Nanobody variants against the thiamine biosynthesis protein ThiS

The target, ThiS from Rhodospirillales: MSEITSATRPDTIRVTVNGEARHLPQGASLVALLAELGLDTRKVAVERNEEIVPRSTYAATRLEAGDSLEIVHFIGGG

The starting binder, a 118-residue nanobody: EVQLVESGGGLVQPGRSLTLSCAASGFLSDSDIVGWYRQAPGKQRELVAAILGGGTNYADSVKGRFTISRDNAKNSIYLQMNSLRPEDTALYYCARYDIDSPNPEDVWGQGTQVTVSS

Modelled complex:
């Protein structure tokens, strides 16, 4: 039981996505997270720590340990 | 500069329908998120439905009952509300922002009241 208590390896960070914990590589970008989730960046809106992240900045946005992300996925084509 | 004006609210009985309209005074692009939010007395404002391009998102509490649509020719956004319940009573706001802007700004209407009561 105690051998599984480490939540974070030295080369990972912990964030929350829609209220659920997720571990990412240190230095992960928002665009990389969206790709891991299988989400099309053209069909989402993201709030990071209660601030809207412009889509033009997804690739440059580096996530940090403790970040809280809310991702809204827009479904369908019309 | 975009301005938004909501209309279509009113007092209705449970189980009835209403259509809310949101008329925009400025150009709305495919990069705009436009949606409906609501706030009941003493509660936080919550997302009801939003549209981005052709895609939609709905709050779980309204799925299957409410439908958002966009009419680009009339520069307007609509919320069809069917099977209304007392818990849908709230001030409904239309809102928009351009998510592709490096400095996006919210635009909000003044709101239209929906009251569902017998």
């Amino acid at each position: 039981m105690s051998e599984i208590t480490s939540a974070t390896r030295p080369d990972t960070i912990r964030v929350t996505v829609n209220g659920e914990a997720r571990h990412l590589p240190q230095g992960a970008s928002l665009v990389a997270l969206l790709a891991e989730l299988g989400l099309d960046t053209r069909k989402v809106a993201v709030e990071r720590n209660e601030e809207i992240v412009p889509r033009s900045t997804y690739a440059a946005t580096r996530l940090e340990a403790g970040d809280s992300l809310e991702i809204v996925h827009f479904i369908g084509g019309g | 500069e975009v301005q938004l004006v909501e209309s279509g609210g009113g007092l209705v009985q449970p189980g009835r329908s209403l259509t809310l309209s949101c008329a925009a005074s400025g150009f709305l692009s495919d990069s705009d998120i436009v949606g409906w939010y609501r706030q009941a007395p003493g509660k936080q404002r919550e997302l009801v439905a939003a549209i981005l391009g052709g895609g939609t998102n709905y709050a779980d509490s309204v799925k299957g009952r409410f439908t958002i649509s966009r009419d680009n020719a009339k520069n307007s956004i609509y919320l069809q509300m069917n099977s209304l319940r007392p818990e849908d009573t709230a001030l409904y706001y239309c809102a928009r922002y351009d998510i592709d802007s490096p400095n996006p700004e919210d635009v909000w209407g003044q709101g239209t009241q929906v009251t569902v009561s017998s």

The site on the target includes nonpolar strand residues Ala45, Val72, Phe74 and Ile75, loop residues Ile52 and Pro54, the charged Glu47 and Arg55, and a tail of three glycines. Numbering runs sequentially along each chain, with no antibody scheme. All structures and binding changes here are computed predictions, not measurements. Each trial is compared with the reference, the best design so far, beginning with the starting binder.

The binder's Thr56 hydrogen-bonds to target Ile75, its Tyr97 rests on target Ile52, and its Asp100 forms a salt bridge with target Arg55. Does T56V/Y97I/D100W compromise predicted binding?

Result: Yes, predicted binding is compromised. The variant cannot be placed reliably. Losing a hydroxyl, an aromatic ring or a charge could each matter, and the effects cannot be separated.

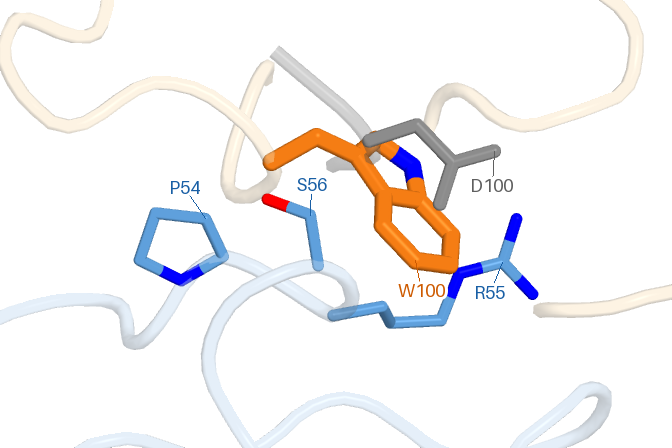
D100W overlaid on the reference pose near target Pro54, Arg55 and Ser56, with the old side chain gray, the new one orange and target residues blue. The close-ups each come from a single predicted structure, whose polar contacts are dashed; the description keeps to bonds found in a majority of the models.

The binder's Gly55 grazes target residues Phe74 to Gly76, and its Pro102 grazes target Pro54. Its Asn57 lies against target Val72 and Phe74 and hydrogen-bonds to the His73 backbone between them. Is G55F/N57R/P102E predicted to bind more strongly, more weakly or the same?

Result: Weaker binding is predicted, with no dependable pose. Larger side chains at binder positions 55 and 57 may crowd the target strand.

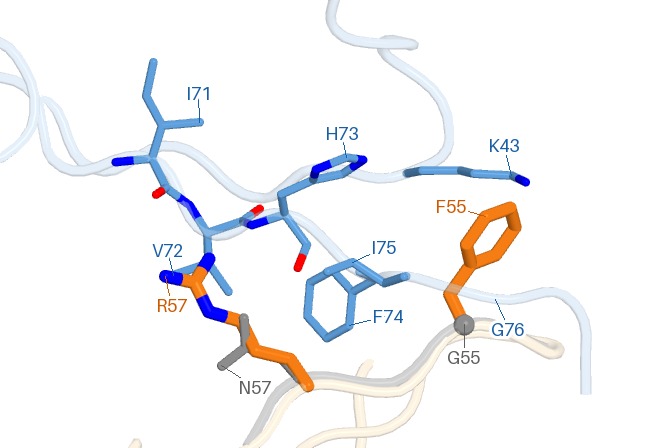
G55F/N57R overlaid on the reference pose beside target Val72, His73, Phe74 and Ile75.

What would you expect from G55W alone, at the binder glycine that skims target Phe74, Ile75 and Gly76?

Result: Expect weaker binding. The pose is uncertain, but this part of CDR2 may need glycine's small size or backbone freedom, which would also fit the preceding trial.

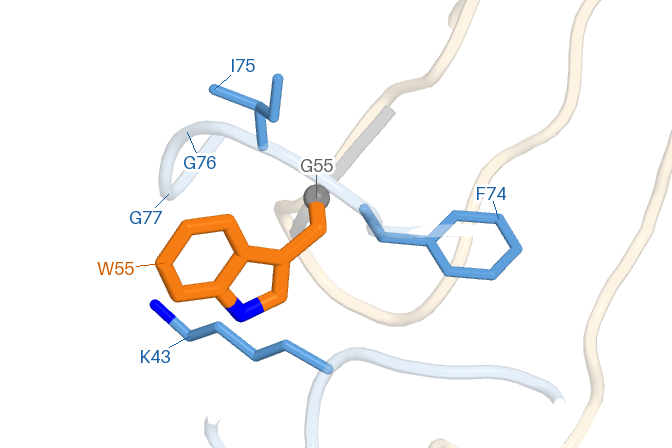
G55W overlaid on the reference pose near target Phe74, Ile75 and Gly76.

The binder's Pro102 only brushes target Pro54. Does P102Y damage the interface?

Result: No, predicted binding holds, and the reference stays. The tyrosine lightly touches target Pro54 and Ser56, suggesting an edge position with room for a ring but little to bury it against.

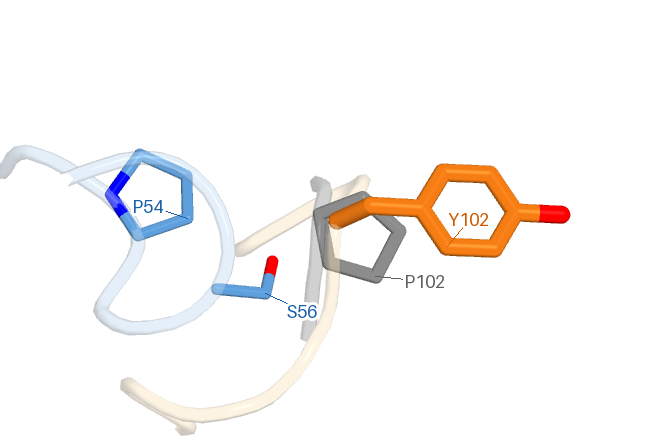
P102Y beside target Pro54 and Ser56.

The binder's Ala50 and Leu52 press on target Phe74, while its Ile99 meets target Ala45 and Arg55, sharing a backbone hydrogen bond with the latter. Does A50Y/L52F/I99S compromise modelled binding?

Result: Yes, modelled binding weakens, and no reliable pose emerges. Two added rings may crowd target Phe74, and serine would give up much of isoleucine's nonpolar surface.

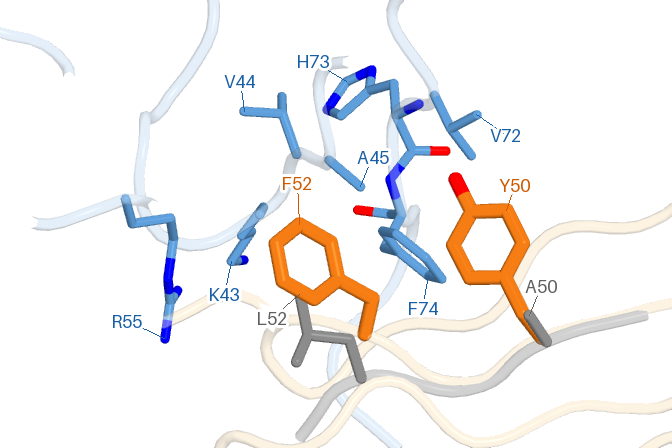
A50Y/L52F overlaid on the reference pose near target Lys43, Ala45, Val72 and Phe74.

The binder's Ile51 makes only glancing contact with target Phe74. Where does I51F belong in the predictions: stronger binder, weaker binder or no change?

Result: A weaker predicted binder, with uncertain placement. So slight a contact does not explain the loss, though a ring here might disturb the nanobody's own packing.

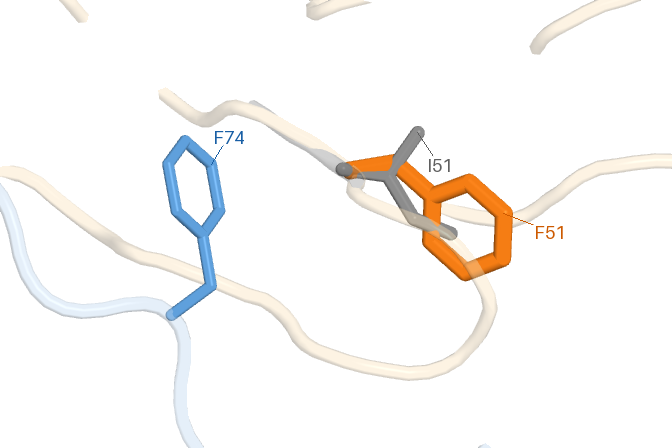
I51F overlaid on the reference pose near target Phe74.

The binder's Ala50 sits against target Phe74. What would you expect if A50F were applied alone?

Result: Expect weaker binding. There is no trustworthy pose to inspect, but the likely reason is space: a methyl group leaves room for the target's ring, whereas another ring competes with it.

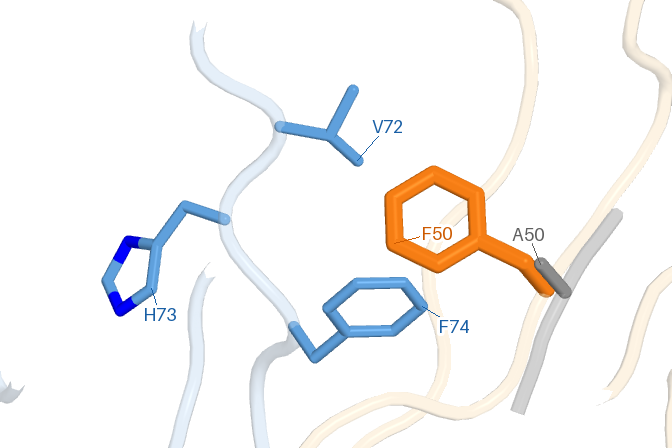
A50F overlaid on the reference pose beside target Val72, His73 and Phe74.

The binder's Gly54 skims target residues Ile75 to Gly77, and its Tyr97 leans on target Ile52. Does G54D/Y97K harm the interface?

Result: No, predicted binding benefits, and this variant becomes the reference. The new Asp54 just reaches target Gly76, and Lys97 just reaches target Glu47. Binder Ile99 gains packing against target Ile52, while binder Pro104 loses it against target Pro54. A positive charge near the target's Glu47 may help, but neither substitution can be credited alone.

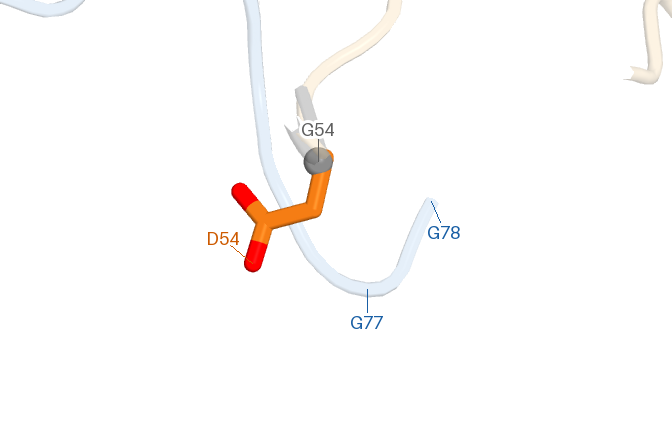
G54D near target Gly77 and Gly78.

The binder's Asn57 fits against target Val72 and Phe74 and hydrogen-bonds to the target's His73 backbone. Does N57R by itself compromise predicted binding?

Result: Yes, predicted binding drops, and the pose is unreliable. Arginine can donate hydrogen bonds too, but is probably too long to make this one from the same place.

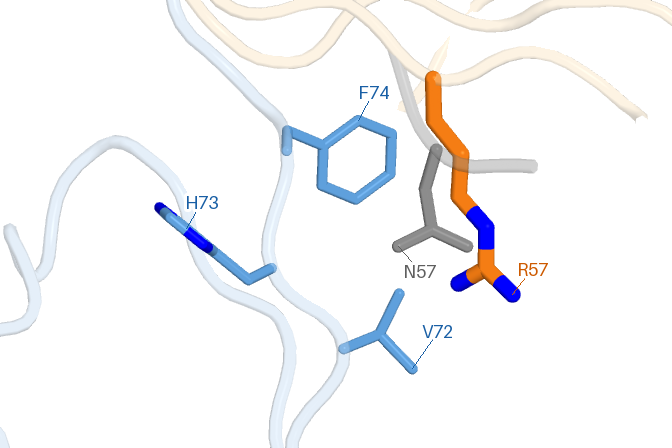
N57R beside target Val72, His73 and Phe74.

The binder's Asp100 pairs with the positive charge of target Arg55. Would you class D100E as stronger, weaker or unchanged in modelled binding?

Result: Modelled binding is about unchanged, so the reference keeps Asp100. Glutamate preserves the salt bridge and adds packing against target Arg55. The charge seems to matter more than the length of the side chain carrying it.

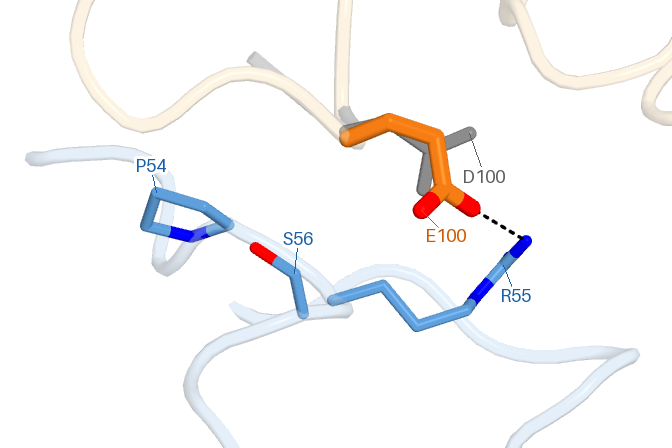
D100E near target Pro54, Arg55 and Ser56.

In CDR1, the binder's Ile33 contacts target Phe74. What would you expect from I33V?

Result: Expect stronger binding, and Val33 joins the reference. Valine still meets target Phe74, and binder Asp54 now settles against target Gly77. Removing one carbon may let the binder seat more comfortably around the ring.

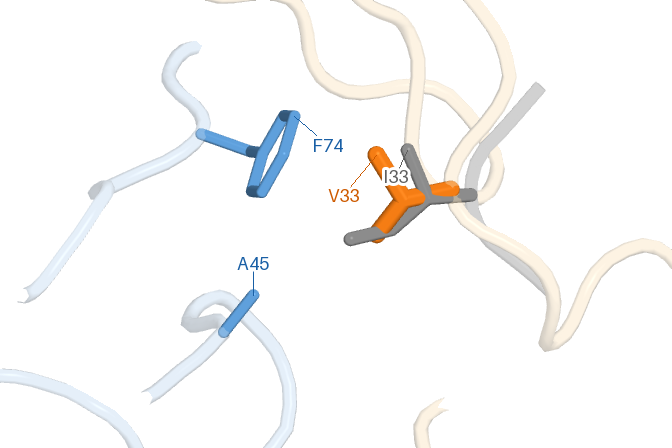
I33V beside target Ala45 and Phe74.

In CDR3, the binder's Asp106 scarcely reaches target Ile52. Does D106S damage the interface?

Result: No, it improves predicted binding and is carried forward. Serine's contact with target Ile52 is just as faint, but binder Pro104 regains its packing against target Pro54. Removing a negative charge in the neighbourhood of target Glu47 may also ease repulsion.

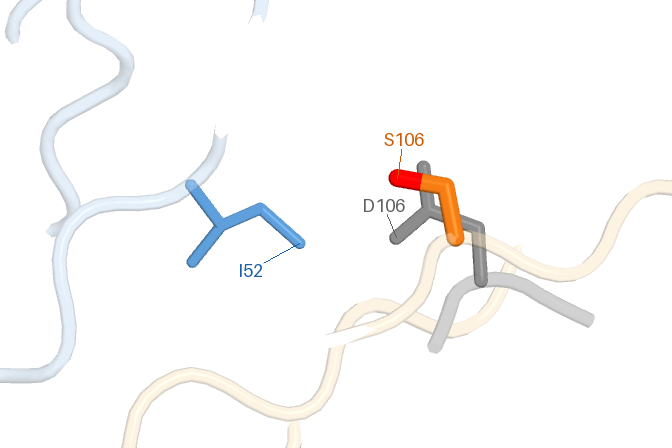
D106S near target Ile52.

In this reference, binder Val33 touches target Phe74, and binder Leu52 touches target Lys43 and Phe74. Binder Asp54 lies against target Gly77 and hydrogen-bonds to the target's Gly78 backbone. Does V33T/L52M/D54G compromise predicted binding?

Result: No, predicted binding is intact, and the reference stays. Threonine and methionine keep their predecessors' contacts, while glycine only brushes the target's tail. Binder Lys97 gains packing against target Glu47, and binder Asn57 loses it against target Phe74. Similar-sized replacements seem tolerated and the tail contacts dispensable, although opposing effects could cancel.

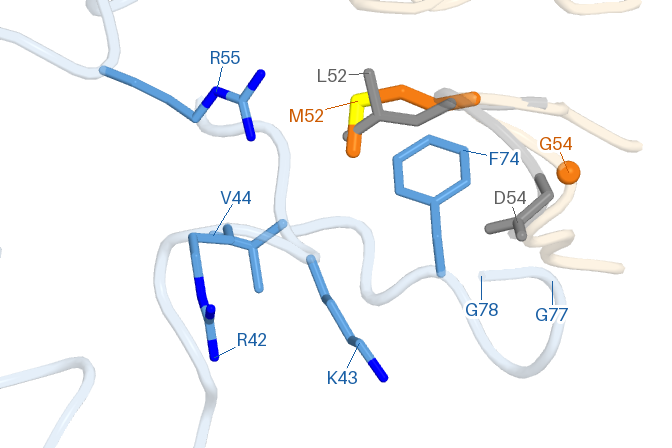
L52M/D54G near target Lys43, Phe74, Gly77 and Gly78.

The binder's Lys97 now forms a salt bridge with target Glu47 and rests on target Ile52, while its Ser101 grazes target Pro54. Is K97Y/S101D a stronger predicted binder, a weaker one or no different?

Result: About no change is predicted, and neither substitution is kept. Tyrosine retains the contact with target Ile52 without the salt bridge, and aspartate stays at the fringe. Binder Val33 and Asn57 lose packing against target Phe74, as does binder Leu52 against target Lys43. The lysine's salt bridge appears not to be essential.

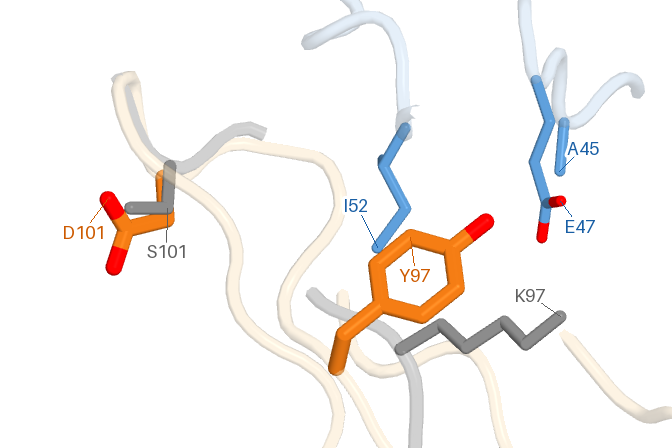
K97Y/S101D with target Ala45, Glu47 and Ile52.

The binder's Asn57 hydrogen-bonds to the backbone of target His73 and touches the flanking Val72 and Phe74. What would you expect from N57P?

Result: Expect much weaker binding, with no reliable pose. Proline cannot donate a hydrogen bond and restricts the backbone, so it probably distorts the stretch of CDR2 that pairs with the target strand.

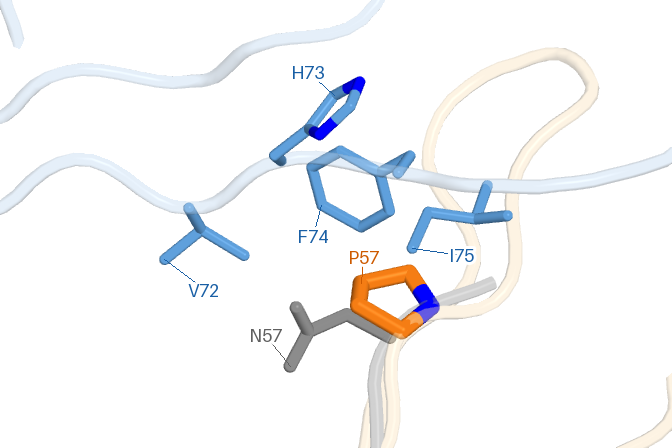
N57P overlaid on the reference pose beside target Val72, His73, Phe74 and Ile75.

The binder's Leu52 lies against target Lys43 and Phe74, and its Pro104 against target Ile52 and Pro54. Does L52D/P104S damage the interface?

Result: Yes, predicted binding suffers greatly, and the variant cannot be positioned with confidence. Both substitutions put polar groups where nonpolar ones were packing. Burying a charge beside target Phe74 is plausibly costly, but its share is not isolated.

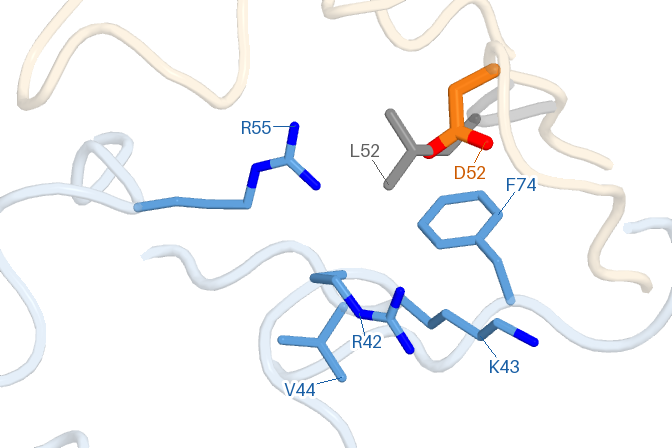
L52D overlaid on the reference pose near target Lys43, Arg55 and Phe74.

The binder's Val33 meets target Phe74, and its Pro104 covers target Ile52 and Pro54. Does V33Y/P104A compromise computed binding?

Result: Yes, computed binding is severely compromised. Tyrosine reaches target Ala45 as well as Phe74, but alanine makes no consistent contact, and binder Leu52 loses its packing against target Lys43. Crowding by the tyrosine, loss of the proline's contacts, or both could be responsible.

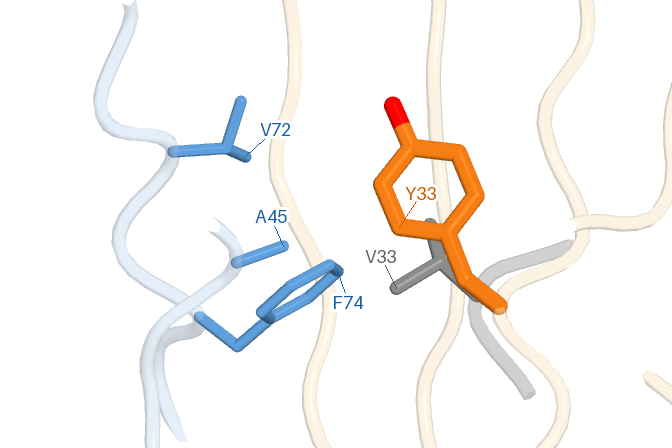
V33Y beside target Ala45, Val72 and Phe74.

The binder's Val33 rests on target Phe74, which its Ile51 only skims. Which predicted class fits V33L/I51F: stronger, weaker or unchanged?

Result: A weaker predicted binder. Both new residues keep the old contacts, so those do not explain it. I51F was already unfavorable alone, which leaves leucine's contribution uncertain.

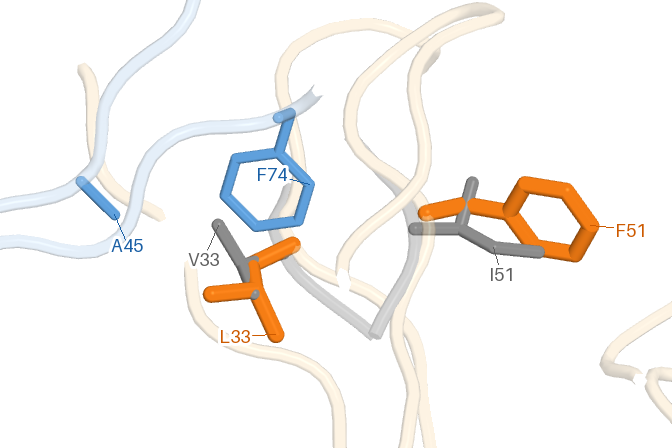
V33L/I51F near target Ala45 and Phe74.

The binder's Lys97 pairs with target Glu47 and leans on target Ile52, which its Glu105 and Ser106 only brush. What would you expect from K97Y/E105R/S106R?

Result: Expect stronger binding, and this variant becomes the reference. Binder Arg106 takes over the salt bridge to target Glu47 and joins Tyr97 against target Ile52, while Arg105 remains peripheral. Binder Val33 and Asn57 again lose packing against target Phe74, and binder Leu52 against target Lys43. Having the ring and the charge pair together may explain the gain, though no substitution is isolated.

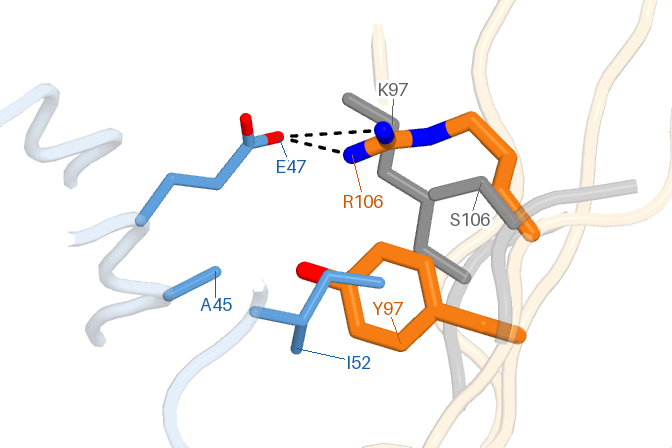
K97Y/S106R with target Ala45, Glu47 and Ile52.

The best design overall is this last variant: EVQLVESGGGLVQPGRSLTLSCAASGFLSDSDVVGWYRQAPGKQRELVAAILGDGTNYADSVKGRFTISRDNAKNSIYLQMNSLRPEDTALYYCARYDIDSPNPRRVWGQGTQVTVSS

It differs from the start by I33V/G54D/E105R/D106R, with binder position 97 back at tyrosine. Its predicted binding is far better than the start's, and its interface is modelled with confidence.

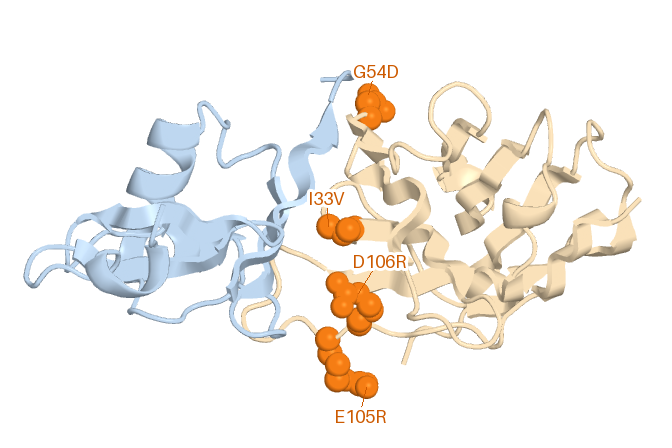
The whole final complex, with the target pale blue, the binder pale orange and side chains that differ from the start as orange spheres.

What does this target want from a binder? Around target Phe74, the predictions favor modest, uncharged side chains: alanine at binder position 50, leucine or something similar at 52, and valine over isoleucine at 33. Binder Thr56 and Asn57 hold the target strand through hydrogen bonds to its backbone at Ile75 and His73. Binder Asp54 touches the glycine tail but appears optional.

In CDR3, the predictions favor Ile99 against target Ala45 and Arg55, an acidic residue at 100 to pair with that arginine, and Pro104 over target Ile52 and Pro54. They also favor a positive charge within reach of target Glu47, supplied in the best design by binder Arg106, with binder Tyr97 alongside on target Ile52.

The predictions disfavor aromatic bulk at binder positions 50, 51 and 55, and arginine or proline at 57. Aspartate at 52, tyrosine at 33 and replacement of Pro104 also look risky, although their large predicted losses come only from paired substitutions.